Student: The target is a type II toxin-antitoxin system RelE/ParE family toxin from Bacteroidota: MGAYKISKECEIDISEIYEYGIEKFGLKQAQEYLIGLHNLFQTLTENSGIGTDASEFYLTLKRFVYKSHMVFYLQSESGIFIVRTLSQKYGLRTSFDIIISKK

The starting nanobody is: QVQLVESGGGLVQAGGSLRLSCAASGFTFSKSIFHWYRQAPGKEREWVAAIGPSGDSTHYADSVKGRFTISRDNAKNTVYLQMNSLKPEDTAVYYCNVLVFNNGEAFPFYWGQGTQVTVSA

Predicted starting complex, target first:
Amino acid sequence: MGAYKISKECEIDISEIYEYGIEKFGLKQAQEYLIGLHNLFQTLTENSGIGTDASEFYLTLKRFVYKSHMVFYLQSESGIFIVRTLSQKYGLRTSFDIIISKK
Amino acid sequence: QVQLVESGGGLVQAGGSLRLSCAASGFTFSKSIFHWYRQAPGKEREWVAAIGPSGDSTHYADSVKGRFTISRDNAKNTVYLQMNSLKPEDTAVYYCNVLVFNNGEAFPFYWGQGTQVTVSA
């Protein structure tokens, strides 16, 4: 059984999702959304192949849709690395710069 | 290991004030979202307040708005609940709770053991 790690940029993504969720939908719905996202990250560590190919942005990158967001991740020997969790409102033409921080 | 230790509870007369503290360790404090919950005898645990990672985003249950203030000190890894104008209805065990996305082996919500607040008429 592996584990997931989250990029610094994705930690910010998650915090923004939660705070927006609290503001717009209330605490209970925001918490349920984040519990579901956490459960998805764990599922991806166990079944990292269930995402779809996103290599058009970065070699070996995968993506998986979670409700109104898209999770981008890389596979590793010990699990997965969650790169970003981005709103689907940005469309399917998300640039590499949006997904991978220039840092 | 995530650890939350509440303190500052006690007995106070109605109209009085108390400040609760929640000392946190075992995770990155500055990126975490904290909550206070409370549970009165014979009642379900209810949410009281929440605070975002920077401390700028705060939210309160209607029953405590204007009387309670949640705050955080990231340098001391501590969250506070300043409780003013206390009422007997505020009598409960108060719990600190944190949301942490961690290495896949932990649930994302962690609880302290609680601190008793008793408000006498």
């Amino acid at each position: 059984m592996g584990a997931y790690k989250i990029s610094k940029e994705c930690e910010i993504d998650i915090s923004e999702i939660y705070e927006y969720g609290i503001e717009k939908f209330g605490l209970k719905q925001a918490q349920e959304y984040l519990i579901g996202l956490h459960n998805l990250f764990q599922t991806l560590t166990e079944n990292s192949g269930i995402g779809t190919d996103a290599s058009e942005f970065y070699l070996t990158l995968k993506r998986f849709v979670y409700k109104s967001h898209m999770v981008f991740y890389l596979q590793s020997e010990s699990g997965i690395f969650i790169v970003r969790t981005l709103s689907q409102k940005y469309g399917l033409r998300t640039s590499f710069d949006i997904i991978i921080s220039k840092k | 290991q995530v650890q939350l230790v509440e303190s500052g509870g006690g007995l106070v007369q109605a109209g009085g004030s108390l400040r609760l503290s929640c000392a946190a360790s075992g995770f990155t404090f500055s990126k975490s979202i904290f909550h206070w919950y409370r549970q009165a005898p014979g009642k379900e645990r209810e949410w009281v307040a929440a605070i975002g990672p920077s401390g700028d985003s705060t939210h309160y249950a209607d029953s405590v708005k204007g009387r309670f203030t949640i705050s955080r000190d990231n340098a001391k890894n501590t969250v506070y609940l300043q409780m003013n104008s206390l009422k007997p209805e505020d009598t409960a065990v108060y719990y600190c709770n944190v949301l942490v996305f961690n290495n896949g082996e932990a649930f994302p919500f962690y609880w302290g053991q609680g601190t008793q607040v008793t408000v006498s008429a």

All structures and outcomes here are computed, with binding judged from predicted complexes rather than measured.

Numbering the nanobody sequentially, what does Gly52Ala + Ser57Asn + His59Thr + Leu99Ile do?

Tutor: In CDR2, Gly52 and Ser57 graze target Glu19, and His59 rests against target Ile22. Leu99 in CDR3 meets target Tyr18 and Leu34. Predicted affinity is far lower, with no reliable pose and no single mutation to blame. The starting design remains the incumbent.

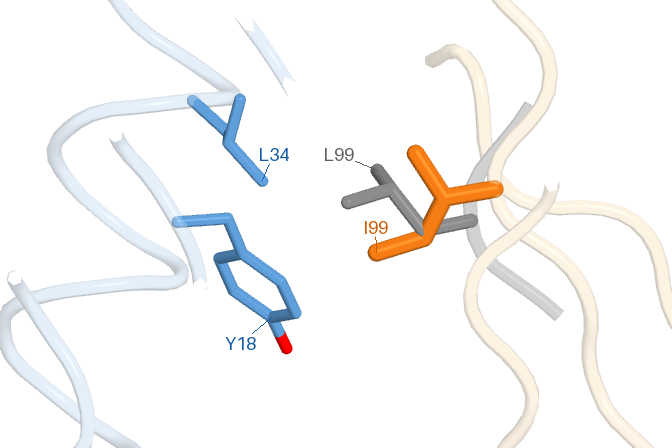
Leu99Ile beside target Tyr18 and Leu34, with the old side chain gray, the new one orange and the target blue. Here and below, any dashes link polar atoms that lie close in one sampled model; the text goes by what most predictions agree on, which may be fewer bonds.

Student: What about Phe101Tyr?

Tutor: This CDR3 ring nestles among target Ile6, Ile14, Leu34, Leu37, His38 and Phe41. The modelled interface deteriorates sharply, and the placement becomes uncertain. The largely hydrophobic pocket probably accommodates an added hydroxyl poorly.

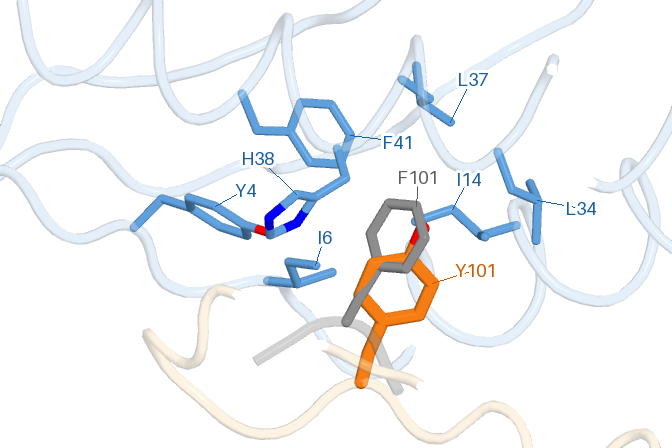
Phe101Tyr among target residues including Ile14, Leu34 and Phe41.

Student: And Ser54Gly in CDR2?

Tutor: Ser54 has no consistent target contact. The variant is far inferior by the score and lacks a dependable pose. Contacts don't explain this, though glycine might loosen the loop.

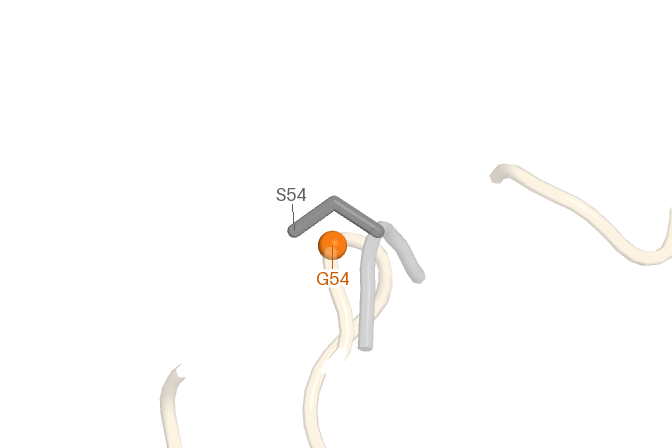
Ser54Gly, with no target residue close enough to draw.

Student: How does Asn102Glu fare?

Tutor: Asn102 in CDR3 only brushes target Tyr4 and His38. Predicted affinity is much lower, with no settled binding mode. Negative charge may be unwelcome here.

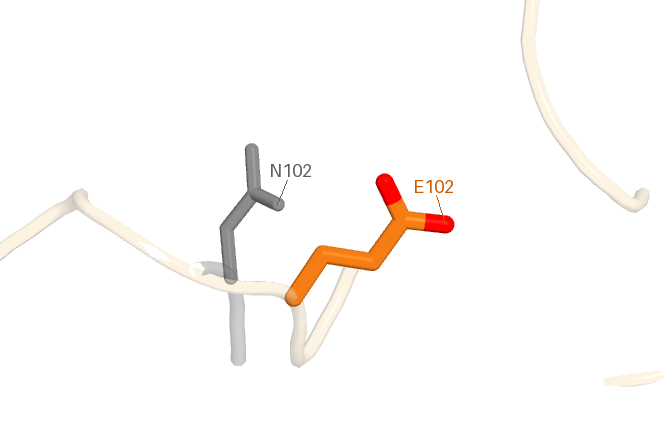
Asn102Glu, with no target residue within drawing range.

Student: What happens with Ile33Tyr + Gly52Ser + Gly104Ser + Phe109Ser?

Tutor: Ile33 in CDR1 leans on target Tyr18, and the glycines skim target Glu19 and Gln42, respectively. Phe109 in CDR3 covers target Gln31 and Ile35. The modelled interface deteriorates, leaving the pose unclear. Losing the Phe109 ring could contribute, but its effect isn't isolated.

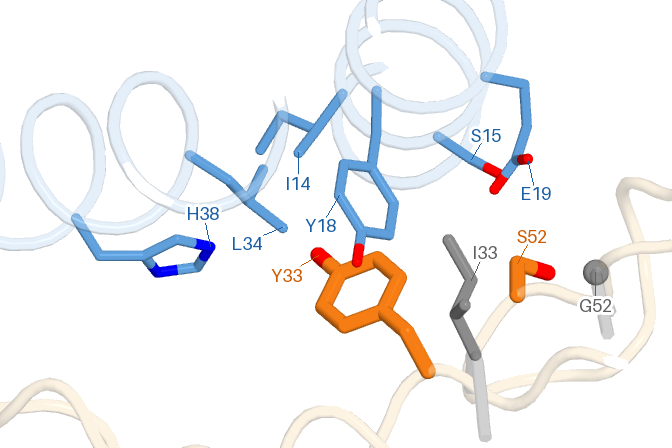
Ile33Tyr + Gly52Ser near target Ser15, Tyr18 and Glu19.

Student: And Ile33Leu + Leu99Phe + Asn103Val + Pro108Leu?

Tutor: Ile33 and Leu99 share target Tyr18. In CDR3, Asn103 touches target Ala3, and Pro108 lies against target Ile35 and His38. This variant is inferior by the score and cannot be placed reliably. All the replacements are hydrophobic, so shape may matter as much as greasiness.

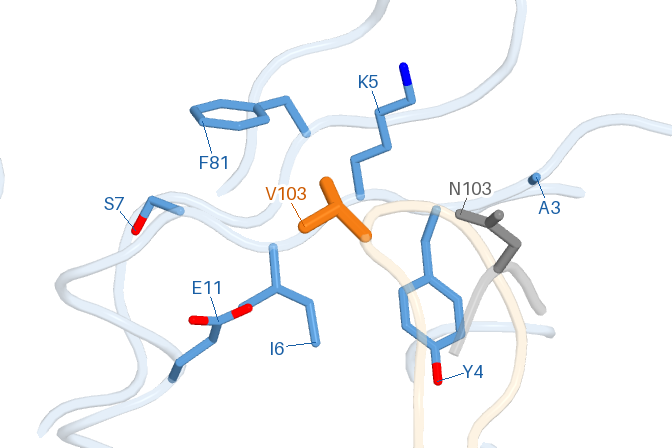
Asn103Val, overlaid on the incumbent's pose, near target Ala3, Tyr4 and Ile6.

Student: What does Asn102Asp do?

Tutor: It replaces the amide that brushes target Tyr4 and His38 with a similarly sized acid. Predicted affinity is far lower, without a convincing pose. Both acids fare badly, suggesting a charge problem, perhaps involving target Glu11.

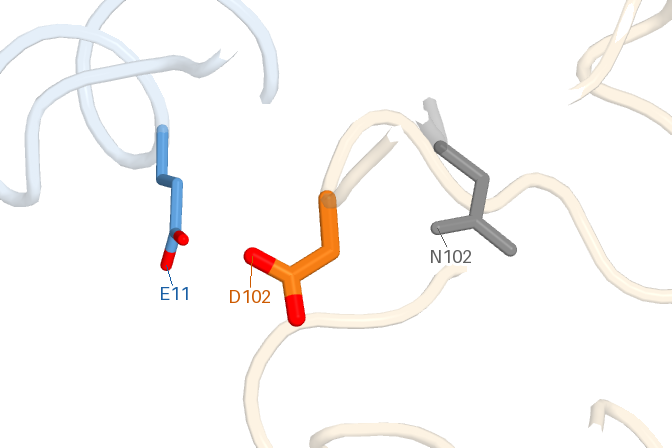
Asn102Asp with target Glu11.

Student: How about Phe101Leu + Glu105Ile + Phe107Thr + Phe109Asn?

Tutor: Within CDR3, Phe101 fills the pocket and Phe109 covers target Gln31 and Ile35, while Glu105 and Phe107 lightly touch target Gln42 and His38, respectively. The modelled interface deteriorates greatly, and no clear pose emerges. Removing so much aromatic surface is a plausible cause.

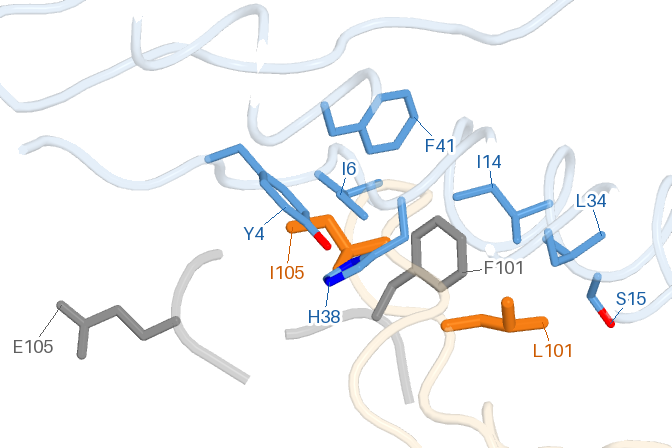
Phe101Leu + Glu105Ile, overlaid on the incumbent's pose, near target Ile14, His38 and Phe41.

Student: And Ala106Thr?

Tutor: Ala106 in CDR3 makes only glancing contact with target His38. Predicted affinity is lower and the placement is doubtful, which so small a contact doesn't explain.

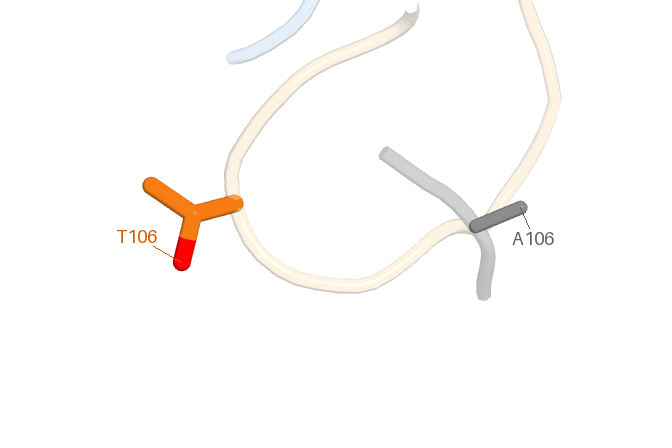
Ala106Thr, overlaid on the incumbent's pose, with no target residue near enough to show.

Student: What about Phe109Ile?

Tutor: The ring lies across target Gln31 and Ile35. By the score, the variant is far inferior, with its pose unresolved. A branched side chain probably cannot replace that broad, flat surface against the helix.

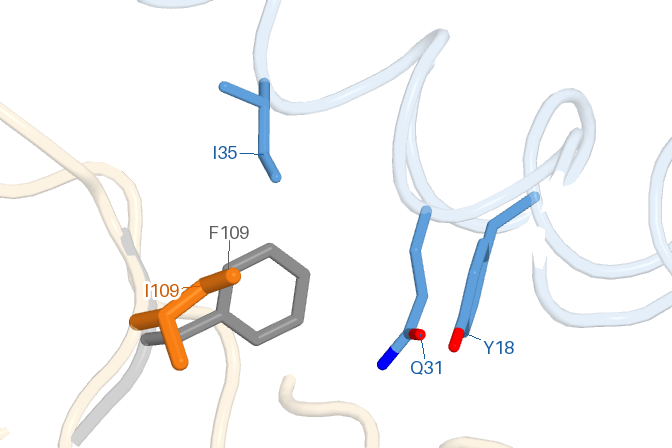
Phe109Ile beside target Tyr18, Gln31 and Ile35.

Student: What comes of His35Gln?

Tutor: His35 in CDR1 presses against target Tyr18 and hydrogen-bonds to it. The modelled interface improves, making this the incumbent. Glutamine keeps both interactions, while binder Pro53 gains contact with target Ile12 and binder His59 hydrogen-bonds to target Glu23. The benefit may come from a small shift in how the nanobody sits.

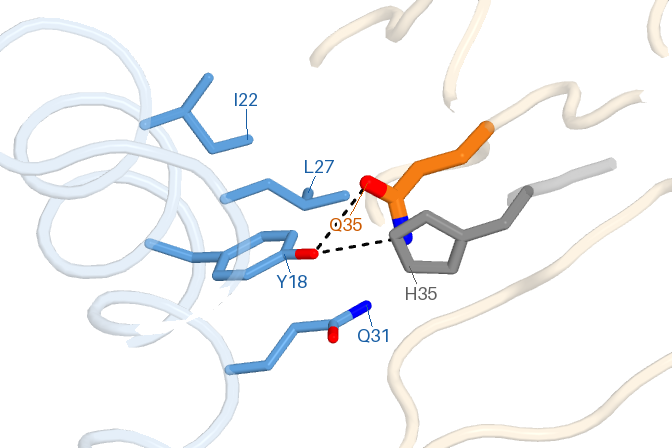
His35Gln with target Tyr18, Ile22, Leu27 and Gln31.

Student: And Phe101Trp on that background?

Tutor: Phe101 occupies the pocket around target Ile14, Leu34 and Phe41. Predicted affinity is lower. Tryptophan touches target Tyr4 but loses Leu34 and Leu37, and binder Lys31 loses contacts with target Glu11 and Ser15. Like tyrosine, it may be too large or polar to seat properly.

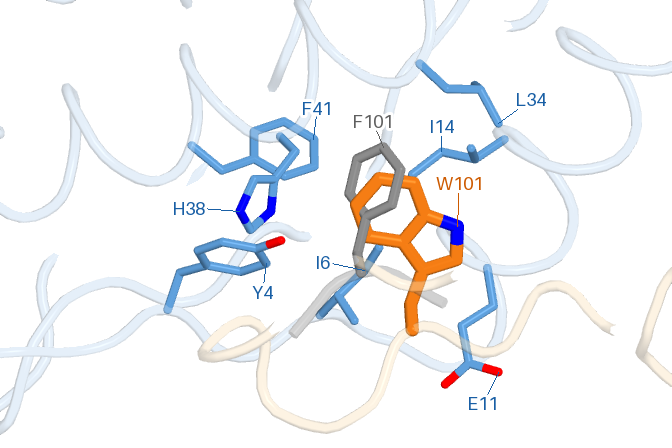
Phe101Trp among target residues including Tyr4, Ile14 and Phe41.

Student: What does Lys31Arg do?

Tutor: Lys31 in CDR1 lies along target Lys8, Glu11 and Ile12, with a backbone hydrogen bond to target Ser15. The variant is superior by the score and becomes the incumbent. Arginine keeps these contacts and forms a salt bridge with Glu11. That probably outweighs the like charge of nearby Lys8 and binder Phe109's lost contact with target Ile35.

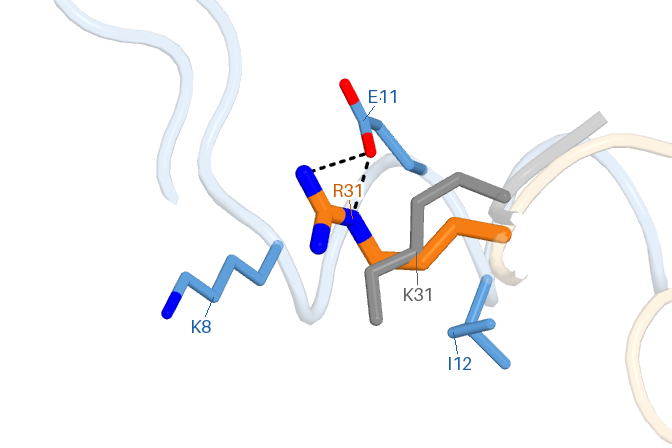
Lys31Arg beside target Lys8, Glu11 and Ile12.

Student: How does Arg31Asp + His59Lys + Ala106Tyr + Phe107Thr fare?

Tutor: Arg31 pairs with target Glu11, His59 hydrogen-bonds to target Glu19 and Glu23, and Ala106 and Phe107 skim the helix around target His38. Predicted affinity is far lower, with no trustworthy pose. Aspartate could repel Glu11, although the other mutations may share the blame.

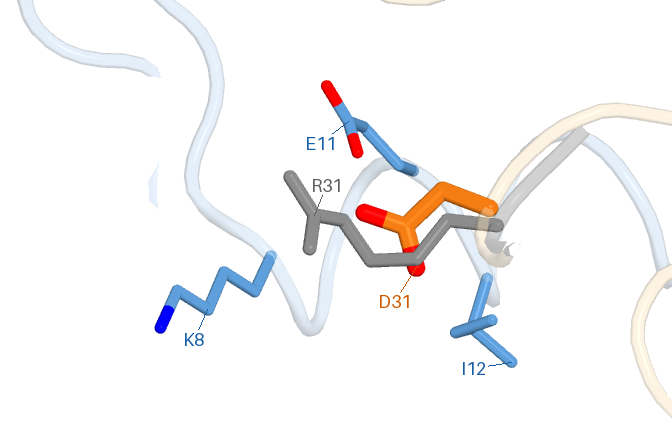
Arg31Asp, overlaid on the incumbent's pose, near target Lys8, Glu11 and Ile12.

Student: And Arg31Lys + Asn102Pro + Asn103Trp + Glu105Gln?

Tutor: Arg31 holds its salt bridge, Asn102 and Asn103 now hydrogen-bond to target Tyr4, and Asn102 and Glu105 make backbone hydrogen bonds with target His38. The modelled interface deteriorates severely, and the pose is undetermined. Proline, which lacks a backbone NH, and bulky tryptophan might disrupt this network.

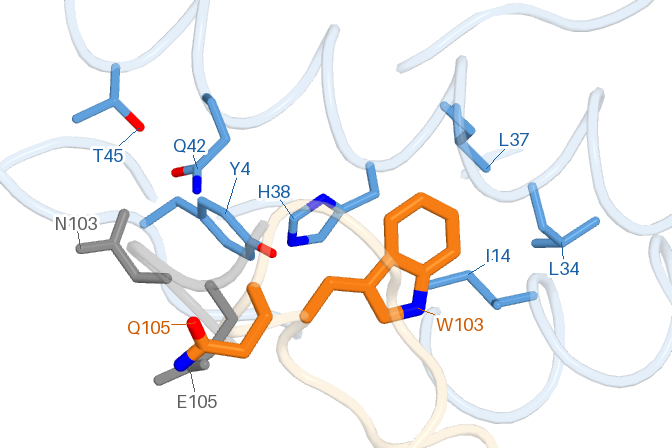
Asn103Trp + Glu105Gln, overlaid on the incumbent's pose, near target Tyr4, His38 and Gln42.

Student: What about the reversion Gln35His?

Tutor: Gln35 touches and hydrogen-bonds to target Tyr18. This variant is far inferior by the score. Histidine preserves both interactions, but binder His59 loses target Glu19 and framework Trp47 loses target Ile22. Other contacts appear, including Phe109 with target Ile35, so the size of the drop isn't well explained.

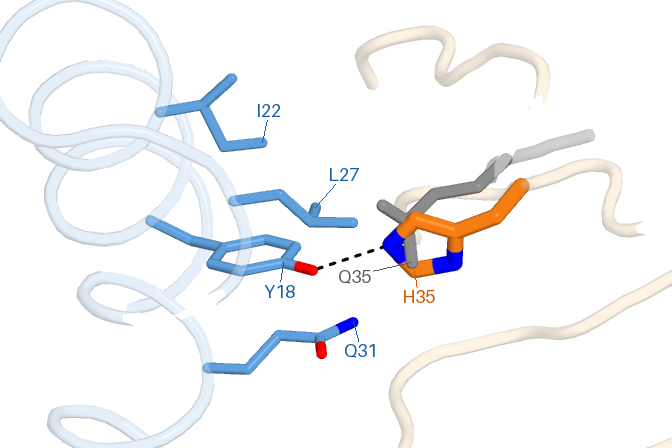
Gln35His with target Tyr18, Ile22, Leu27 and Gln31.

Student: And Ile33Phe + Gln35His + Asn102Arg + Asn103Gly?

Tutor: Ile33 contacts target Ser15, Tyr18 and Glu19, Gln35 bonds to Tyr18, and both asparagines bond to target Tyr4. Predicted affinity is higher, and this becomes the incumbent. Phe33 trades Ser15 for target Ile22, and His35 keeps the Tyr18 bond. Arg102 and Gly103 make backbone hydrogen bonds with Tyr4, though Arg31 loses target Ile12 and Ser15. Since Gln35His alone is harmful, the other mutations presumably compensate, perhaps through broader helix coverage and a better-fitting loop.

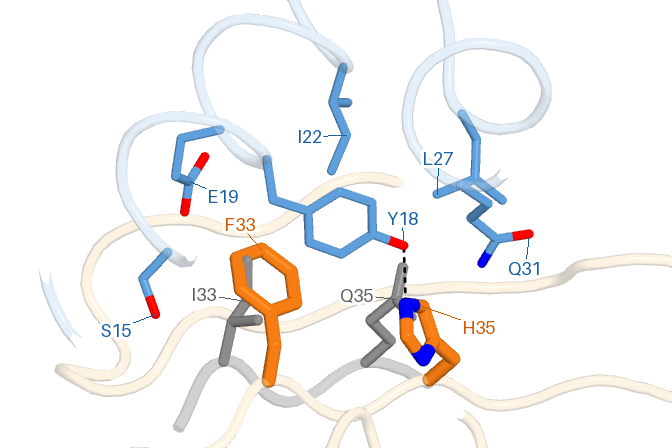
Ile33Phe + Gln35His near target Tyr18, Glu19 and Ile22.

Student: What does His59Ile + Phe101Leu + Gly103Met + Phe109Ser do?

Tutor: His59 bonds to target Glu19 and touches Ile22, Phe101 fills the pocket, Gly103 pairs with the backbone of target Tyr4, and Phe109 covers target Gln31 and Ile35. The modelled interface deteriorates heavily, leaving no credible pose. Several anchors probably weaken together.

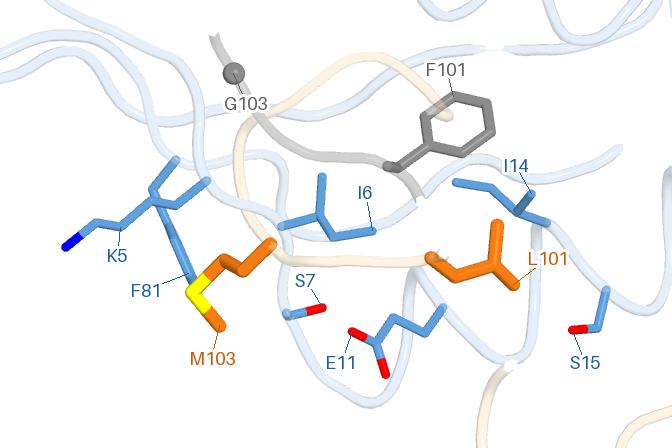
Phe101Leu + Gly103Met, overlaid on the incumbent's pose, near target Ile6, Glu11 and Ile14.

Student: Which design is best overall?

Tutor: The one carrying Lys31Arg + Ile33Phe + Asn102Arg + Asn103Gly, with His35 restored. It is far superior to the start by the score, and its interface is predicted with confidence: QVQLVESGGGLVQAGGSLRLSCAASGFTFSRSFFHWYRQAPGKEREWVAAIGPSGDSTHYADSVKGRFTISRDNAKNTVYLQMNSLKPEDTAVYYCNVLVFRGGEAFPFYWGQGTQVTVSA

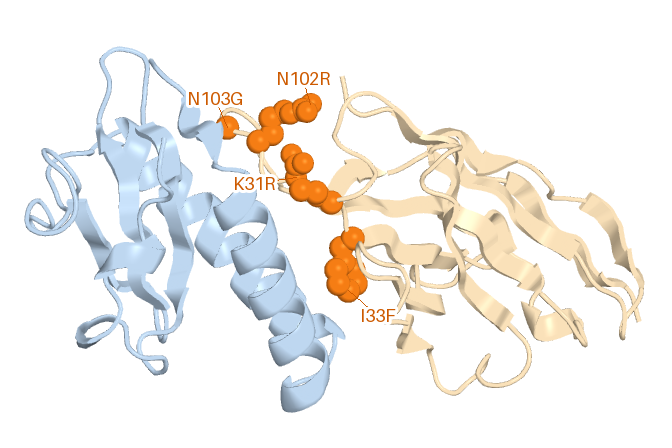
The final complex, with the target pale blue, the binder pale orange and side chains that differ from the start as orange spheres.

Student: So what does this target want from a binder?

Tutor: The predictions favor phenylalanine at binder position 101, in the pocket lined by target Ile14, Leu34, Leu37, His38 and Phe41, and another at 109 over target Gln31 and Ile35. Around target Tyr18, they favor hydrophobic contact from Phe33 and Leu99, plus a hydrogen bond from position 35, where the choice of glutamine or histidine seems to depend on context. They also favor Arg31 opposite target Glu11.

The best model has His59 bonding to target Glu19, and binder residues 102 to 105 making backbone hydrogen bonds with target Tyr4, His38 and Gln42. Phe33, Arg102 and Gly103 are supported only as a group. The predictions argue against acids at 102, tyrosine or tryptophan at 101, isoleucine at 109, and assuming that residues with little contact, such as Ser54 and Ala106, are free to change.